# Tuning a nanobody against an archaeal HNH protein

The target is an HNH domain-containing protein from an archaeon.

Target sequence: MTLKQSTTQIVNSMIDEYGFLFCQYCNRSDGPLSPPHHIIFKSERPGHPELHNVRNLILLCFECHDKFHGKIKGFTKHGMRKELIVERNLNKLFGD

Starting nanobody, numbered sequentially along the chain: QVQLVESGGGSVQAGGSLRLSCAASGRTSSIYAMAWFRQAPGKERENVAVIDNEDVWTYYAESVKGRFTISRDNAKNTVYLQMNSLKPEDTAVYYCAAADHIDTGFLRPESWDYWGQGTQVTVSS

This is the structural model for those sequences.
């Protein structure tokens, strides 16, 4: 799937099921959201066929986005990202 | 400070087509998403379609899926709504909207920061 197809599927699936969008990490259902972005980065698996798989994309509020990128004191990007990789079984998806 | 101007409304018989345009001007670099809403007399304004600024995702209301297509012109800060297979139920004032960020409640008019004045679409049976 292309990035556009996968991102559209994430947004439309949430609206179809819930009627609104929410942060896929903290479940906040109010306020602004960042664009969906990769859990396993493009730079880590350049050209990988699963890079744009919906399991490797996540919609986050701005606070969780900053946590994911290590911009919040007391949080590391390794902890949150490791949790997501395990929870979504991304190592198996990428054939690791 | 963004100004939105809709055009392309008019009257058409059921089964016909119209193409609406929305030209954005002003501080357009801050716009994250644009949308079309519509309001029929006596009804609440409802979301019709959404496109993000990077054309990475779209959304369509169920009532228009397969009939309406939202798109943007890369060079002109202009968003379009191609409306095909029009029905009398599509009769409404169509509004362009823009937002600095996508919101969890983006289907609601309150989540949109900038609005055009609207263009009338009338579909006769």
């Amino acid at each position: 799937m292309t990035l556009k197809q996968s991102t559209t599927q994430i947004v439309n699936s949430m609206i179809d099921e819930y009627g609104f969008l929410f942060c896929q990490y903290c479940n906040r259902s109010d306020g602004p959201l960042s664009p969906p972005h990769h859990i396993i980065f493009k730079s880590e698996r350049p050209g990988h066929p699963e890079l744009h798989n919906v399991r490797n994309l996540i919609l986050l509020c701005f606070e969780c986005h900053d946590k994911f990128h290590g911009k919040i004191k007391g949080f590391t990007k390794h902890g949150m990202r490791k949790e997501l990789i395990v929870e979504r079984n991304l190592n198996k998806l990428f054939g690791d | 400070q963004v100004q939105l101007v809709e055009s392309g409304g008019g009257s058409v018989q059921a089964g016909g087509s119209l193409r609406l345009s929305c030209a954005a001007s002003g501080r357009t670099s801050s716009i994250y998403a644009m949308a079309w809403f519509r309001q029929a007399p006596g009804k609440e304004r409802e979301n019709v379609a959404v496109i993000d600024n990077e054309d990475v995702w779209t959304y369509y209301a169920e009532s228009v899926k397969g009939r309406f297509t939202i798109s943007r012109d890369n060079a002109k800060n202009t968003v379009y709504l191609q409306m095909n297979s029009l029905k009398p139920e599509d009769t409404a004032v169509y509004y362009c909207a823009a937002a600095d960020h996508i919101d969890t409640g983006f289907l609601r008019p309150e989540s949109w920061d900038y609005w055009g004045q609207g263009t009338q679409v009338t579909v006769s049976s």

All structures and binding changes here are computational predictions, unconfirmed by measurement.

## CDR2 and CDR3 at the target surface

Our model suggests that tryptophan in place of the nanobody's Asp55, asparagine in place of Trp57 and valine in place of Ile102 together greatly hinder recognition of the target. In the starting design, Asp55 forms a salt bridge with target Lys4, Trp57 lies against the target's helical Thr7, Thr8 and Val11, and Ile102 meets target Leu33. The variant cannot be placed reliably, so the lost charge and smaller side chains are all suspects. The start remains the parent sequence, the best design so far on which each trial builds.

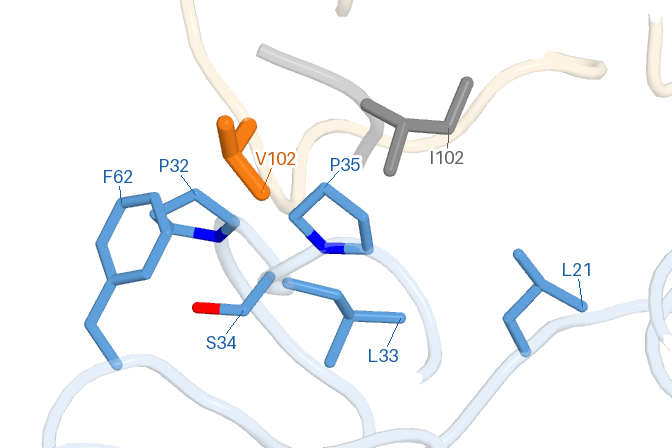
Valine in place of Ile102, overlaid on the parent pose near target Leu21 and Leu33, with the old side chain gray, the new one orange and target residues blue. Here and below, any dashes link polar atoms that lie close in one sampled model; a bond that most other predictions lack is treated as absent in the text.

Here's my read on aspartate in place of Val56: probably a large loss in predicted affinity. Valine only grazes target Leu3, Lys4, Thr7 and Thr8, yet the variant has no dependable pose. A charge may be costly in this partly nonpolar spot, even with a lysine nearby.

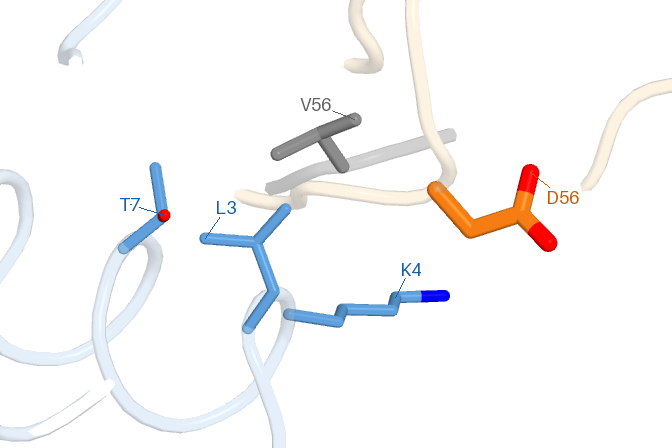
Aspartate in place of Val56, overlaid on the parent pose near target Leu3, Lys4 and Thr7.

Predicted affinity drops sharply with asparagine in place of Tyr32, threonine in place of Asp55 and alanine in place of Ile102. The original residues touch target Pro35, Lys4 and Leu33, respectively. No clear binding mode emerges, plausibly because a ring, a charge and a bulky aliphatic group disappear at once.

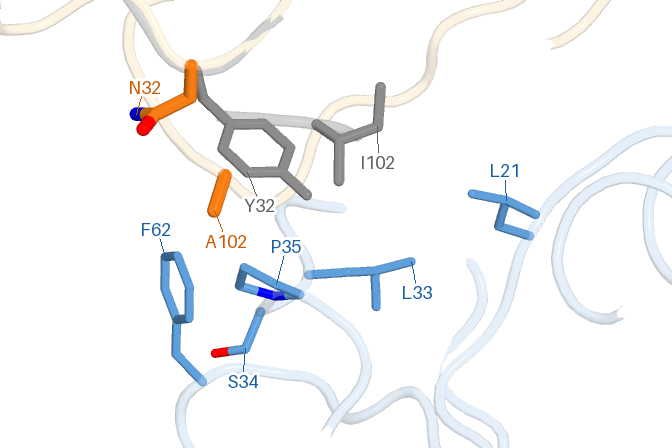
Alanine in place of Ile102 and asparagine in place of Tyr32, overlaid on the parent pose near target Leu33 and Pro35.

Our model suggests that phenylalanine in place of Trp57, with leucine in place of Ile102, enhances recognition. The smaller ring still covers target Thr7, Thr8 and Val11. Leucine keeps the backbone hydrogen bond to target Leu33 and also reaches target Leu21, so its branching may suit this hydrophobic patch. Either mutation could be responsible, and both enter the parent sequence.

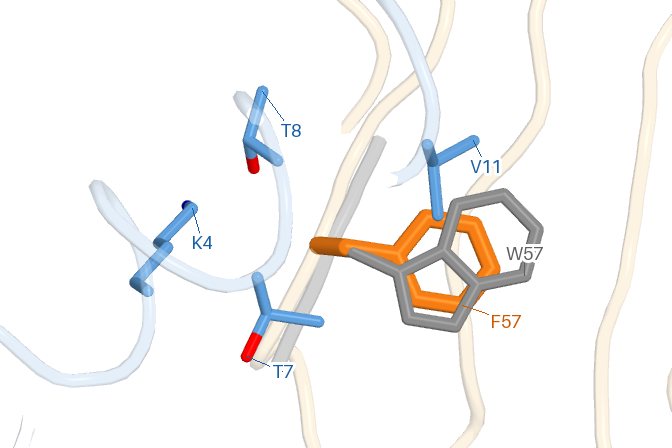
Phenylalanine in place of Trp57, beside target Thr7, Thr8 and Val11.

## Along the target's first helix

My read on serine in place of Asn53, leucine in place of Val56 and serine in place of Asp103 is a probable gain in predicted affinity. Leu56 settles against target Leu3, which valine only brushed. Position 53 has no lasting contact either way, and Ser103 loosens the contact with target Gly31. The leucine pairing is an appealing explanation, but the trial does not isolate it. All three mutations carry forward.

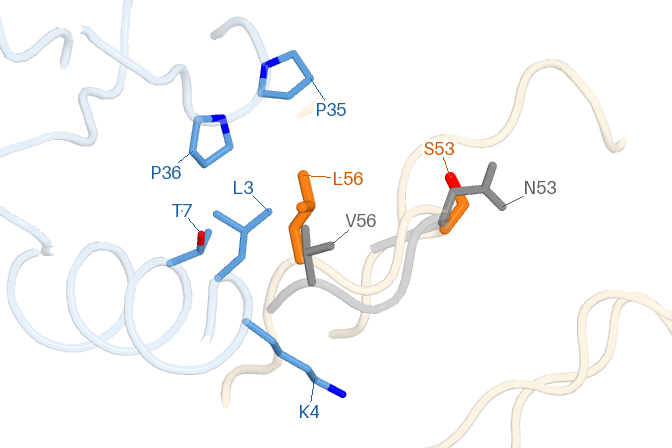
Leucine in place of Val56 and serine in place of Asn53, with target Leu3, Lys4 and Pro36.

Predicted affinity goes down with valine in place of Phe57. Valine touches target Thr7 and Val11 but misses Thr8, and the binder's Asp55 no longer rests against target Lys4. New hydrogen bonds from the Leu56 backbone to target Thr7 and Thr8 apparently do not make up for the ring's broad coverage, so phenylalanine stays.

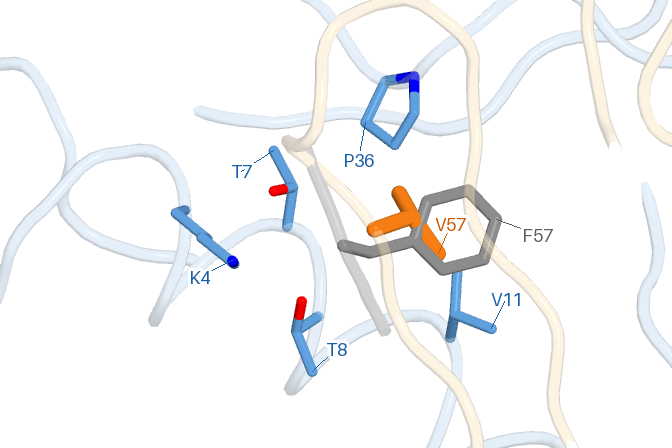
Valine in place of Phe57, beside target Thr7, Thr8 and Val11.

The model suggests that valine in place of Thr58, with isoleucine in place of Leu107, hinders recognition. Position 58 keeps its backbone hydrogen bonds to target Thr8 and Asn12, and position 107 still touches target Ile15. The contacts do not explain the decline, and neither mutation is kept.

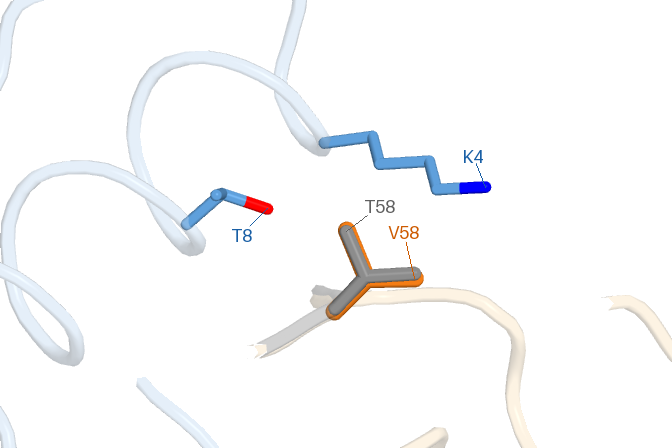
Valine in place of Thr58, near target Lys4 and Thr8.

Here's my read on lysine in place of Leu56 and tyrosine in place of Phe57: probably a large loss in modelled affinity. The complex is too uncertain to interpret. A charge beside target Leu3 and an extra hydroxyl against the helix could each be costly if shielded from water without a partner.

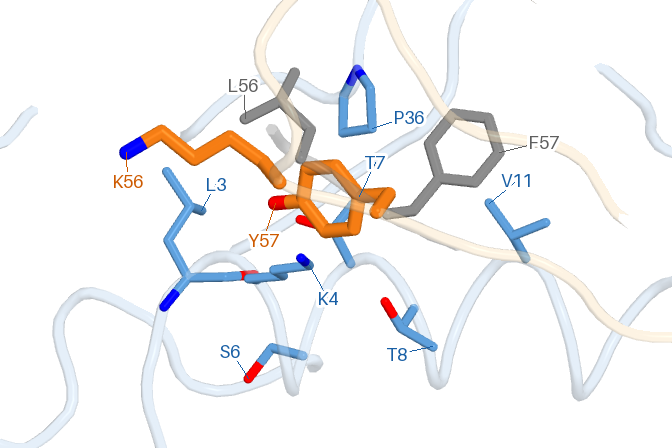
Tyrosine in place of Phe57 and lysine in place of Leu56, overlaid on the parent pose near target Leu3, Thr7 and Val11.

Predicted affinity falls steeply with glutamate in place of Leu56 and isoleucine in place of Leu102. The parent's leucines touch target Leu3 and Leu21, while the variant has no trustworthy pose. Because the starting design accommodates Ile102, suspicion falls mainly on the charge at 56.

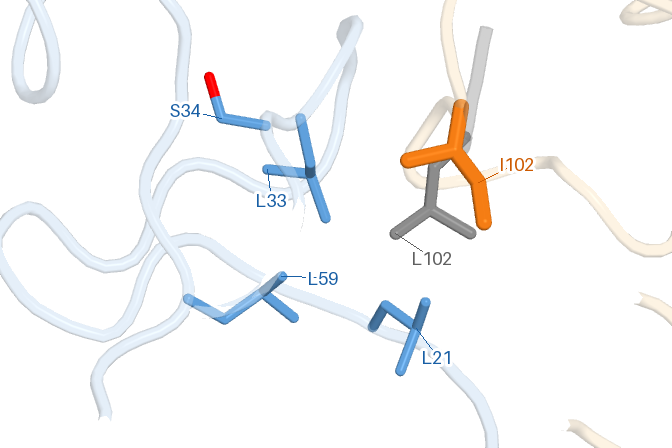
Isoleucine in place of Leu102, near target Leu21 and Leu33.

## Between the target's loops and helix

Our model suggests that aspartate in place of Leu56, tyrosine in place of Phe57 and glutamine in place of Thr104 severely hinder recognition. Thr104 nestles among target Leu21, Ser29 and Leu33, pairing its backbone with those of Leu21 and Gly31. Glutamine may be too long here, but the variant's placement is unresolved, and aspartate at 56 is already known to fare badly alone.

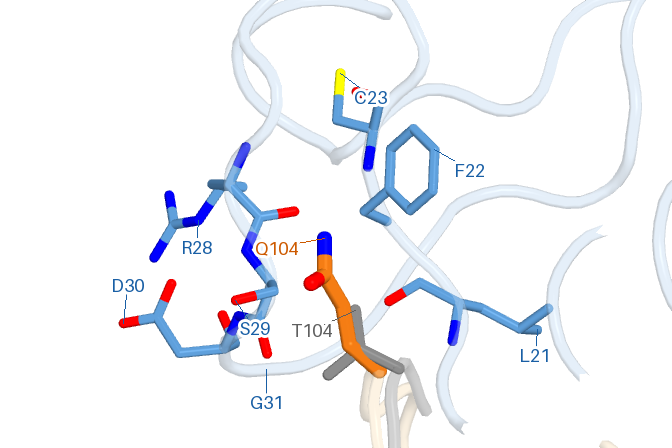
Glutamine in place of Thr104, overlaid on the parent pose near target Leu21, Ser29 and Gly31.

My read on phenylalanine in place of Tyr32, lysine in place of Leu102 and asparagine in place of Ser103 is that predicted affinity probably suffers badly. There is no reliable complex to inspect. Lysine seems the likeliest cause, since it brings a charge to the hydrophobic contact with target Leu21, whereas phenylalanine retains a ring for target Pro35.

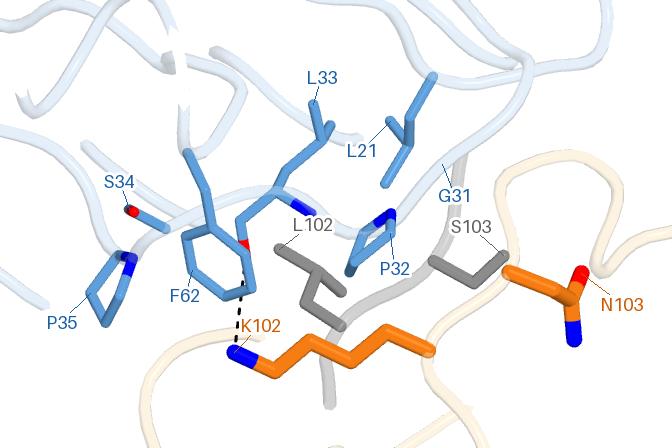
Lysine in place of Leu102 and asparagine in place of Ser103, near target Leu21, Gly31 and Leu33.

Predicted affinity stays about the same with asparagine in place of Thr58. The backbone bonds to target Thr8 and Asn12 persist, and a hydrogen bond to target Lys4 appears. That bond may merely replace one to water. The parent sequence keeps threonine.

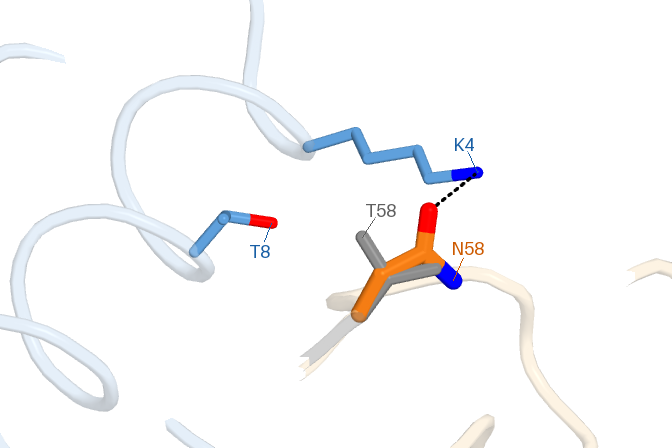
Asparagine in place of Thr58, near target Lys4 and Thr8.

Our model suggests that glutamine in place of Gly105 enhances recognition. Glycine makes no stable contact, whereas glutamine hydrogen-bonds to the backbone of target Ser29. The binder's Thr104 also gains a bond to the backbone of target Asp30, and Leu56 reaches target Pro36. The amide may help secure CDR3 against this loop, and it joins the parent sequence.

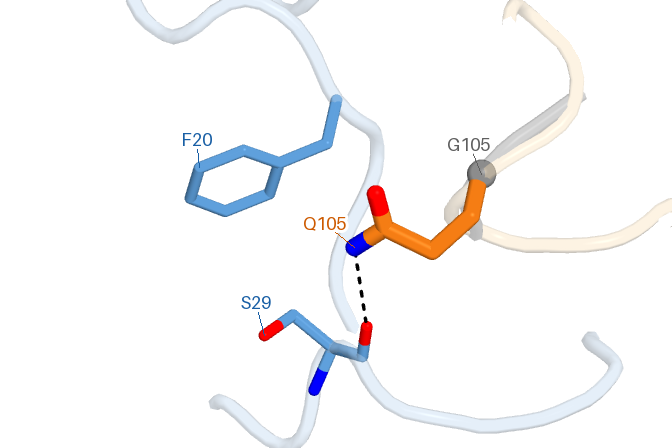
Glutamine in place of Gly105, near target Phe20 and Ser29.

## CDR1 and the neighboring loops

Here's my read on tryptophan in place of Tyr32 and lysine in place of Thr104: probably a large loss in computed affinity. Tryptophan still meets target Pro35. Lysine, however, retains only the backbone pairing with target Leu21, giving up threonine's packing and its bonds to target Ser29, Asp30 and Gly31. Although Leu102 regains packing with target Leu33, Gln105 loses target Ser29 and Leu56 loses target Pro36. This points toward lysine fitting poorly, though it is not tested alone.

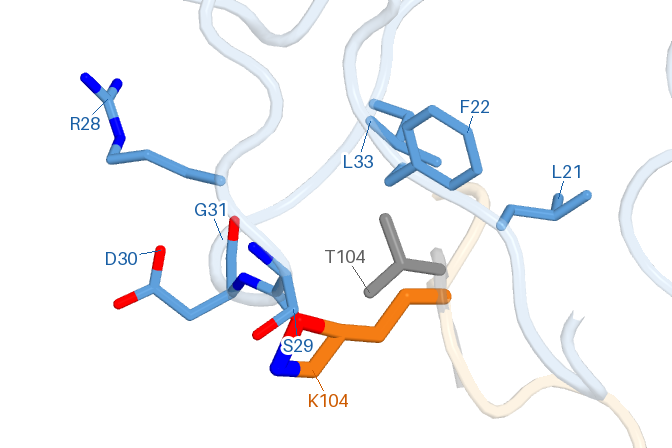
Lysine in place of Thr104, near target Leu21, Ser29, Asp30 and Gly31.

Predicted affinity goes up with valine in place of the binder's Ala33. Neither residue touches the target consistently, so contacts offer no explanation, though valine might support the binding loops from within. It carries forward.

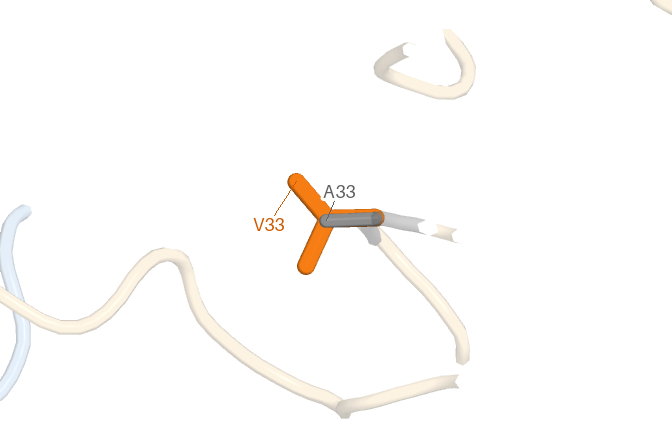
Valine in place of Ala33, with no target residue close enough to draw.

The model suggests that threonine in place of Phe57, proline in place of Leu102 and tyrosine in place of Leu107 greatly hinder recognition. No convincing pose remains. Threonine removes the ring from the target helix, proline lacks an amide hydrogen and could upset backbone pairing with target Leu33, and tyrosine may crowd target Ile15.

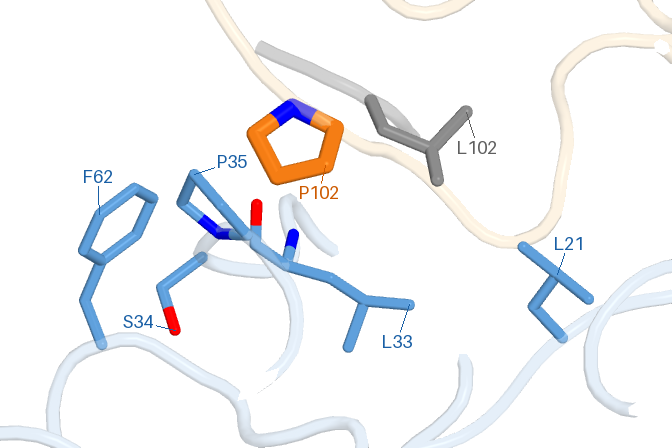
Proline in place of Leu102, overlaid on the parent pose near target Leu21 and Leu33.

My read on alanine in place of Phe57 and asparagine in place of Leu102 is a likely steep loss in predicted affinity. The binding geometry is again uncertain. Both mutations remove nonpolar surface, which presumably weakens contact with target Val11 and Leu21, and neither is kept.

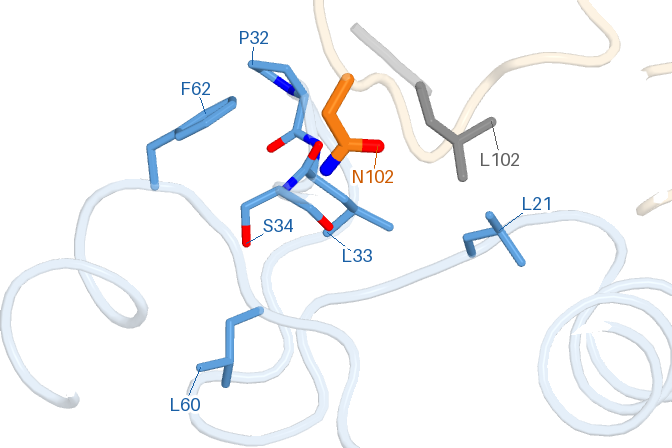
Asparagine in place of Leu102, overlaid on the parent pose near target Leu21, Leu33 and Phe62.

## What this target wants

The best design carries Val33, Ser53, Leu56, Phe57, Leu102, Ser103 and Gln105. It is predicted to be far better than the start, with a confidently modelled interface.

Final sequence: QVQLVESGGGSVQAGGSLRLSCAASGRTSSIYVMAWFRQAPGKERENVAVIDSEDLFTYYAESVKGRFTISRDNAKNTVYLQMNSLKPEDTAVYYCAAADHLSTQFLRPESWDYWGQGTQVTVSS

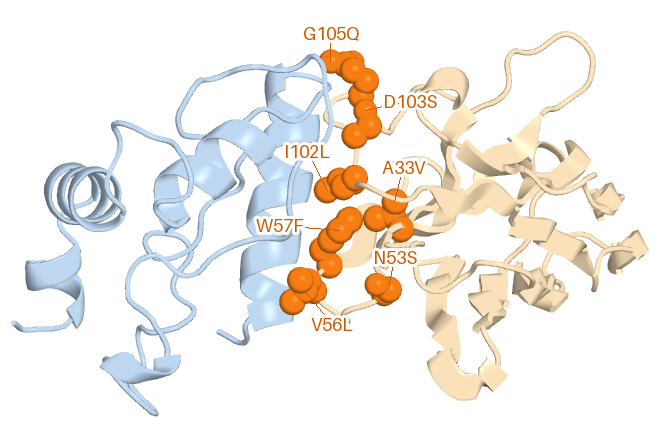
The final complex, with the target pale blue, the binder pale orange and the changed side chains as orange spheres.

Along the target helix, the predictions favor a hydrophobic face: binder Leu56 against target Leu3, a phenylalanine ring at 57 across Thr7, Thr8 and Val11, and binder Tyr59, Phe106 and Leu107 around target Ile15. An acidic Asp55 complements target Lys4, while position 58 bonds through its backbone and accepts threonine or asparagine.

At the target's loops, they favor leucine at 102, compact threonine at 104 and glutamine at 105, combining close packing with hydrogen bonds to the target backbone. The rings of binder Tyr32 and His101 cover target Pro35, Pro32 and Phe62, and valine is preferred at binder position 33 despite making no steady contact.

The predictions argue against charge at 56 and small side chains at 57. Charged, polar or proline residues at 102 and long side chains at 104 also look best avoided, though that evidence comes only from combined mutations.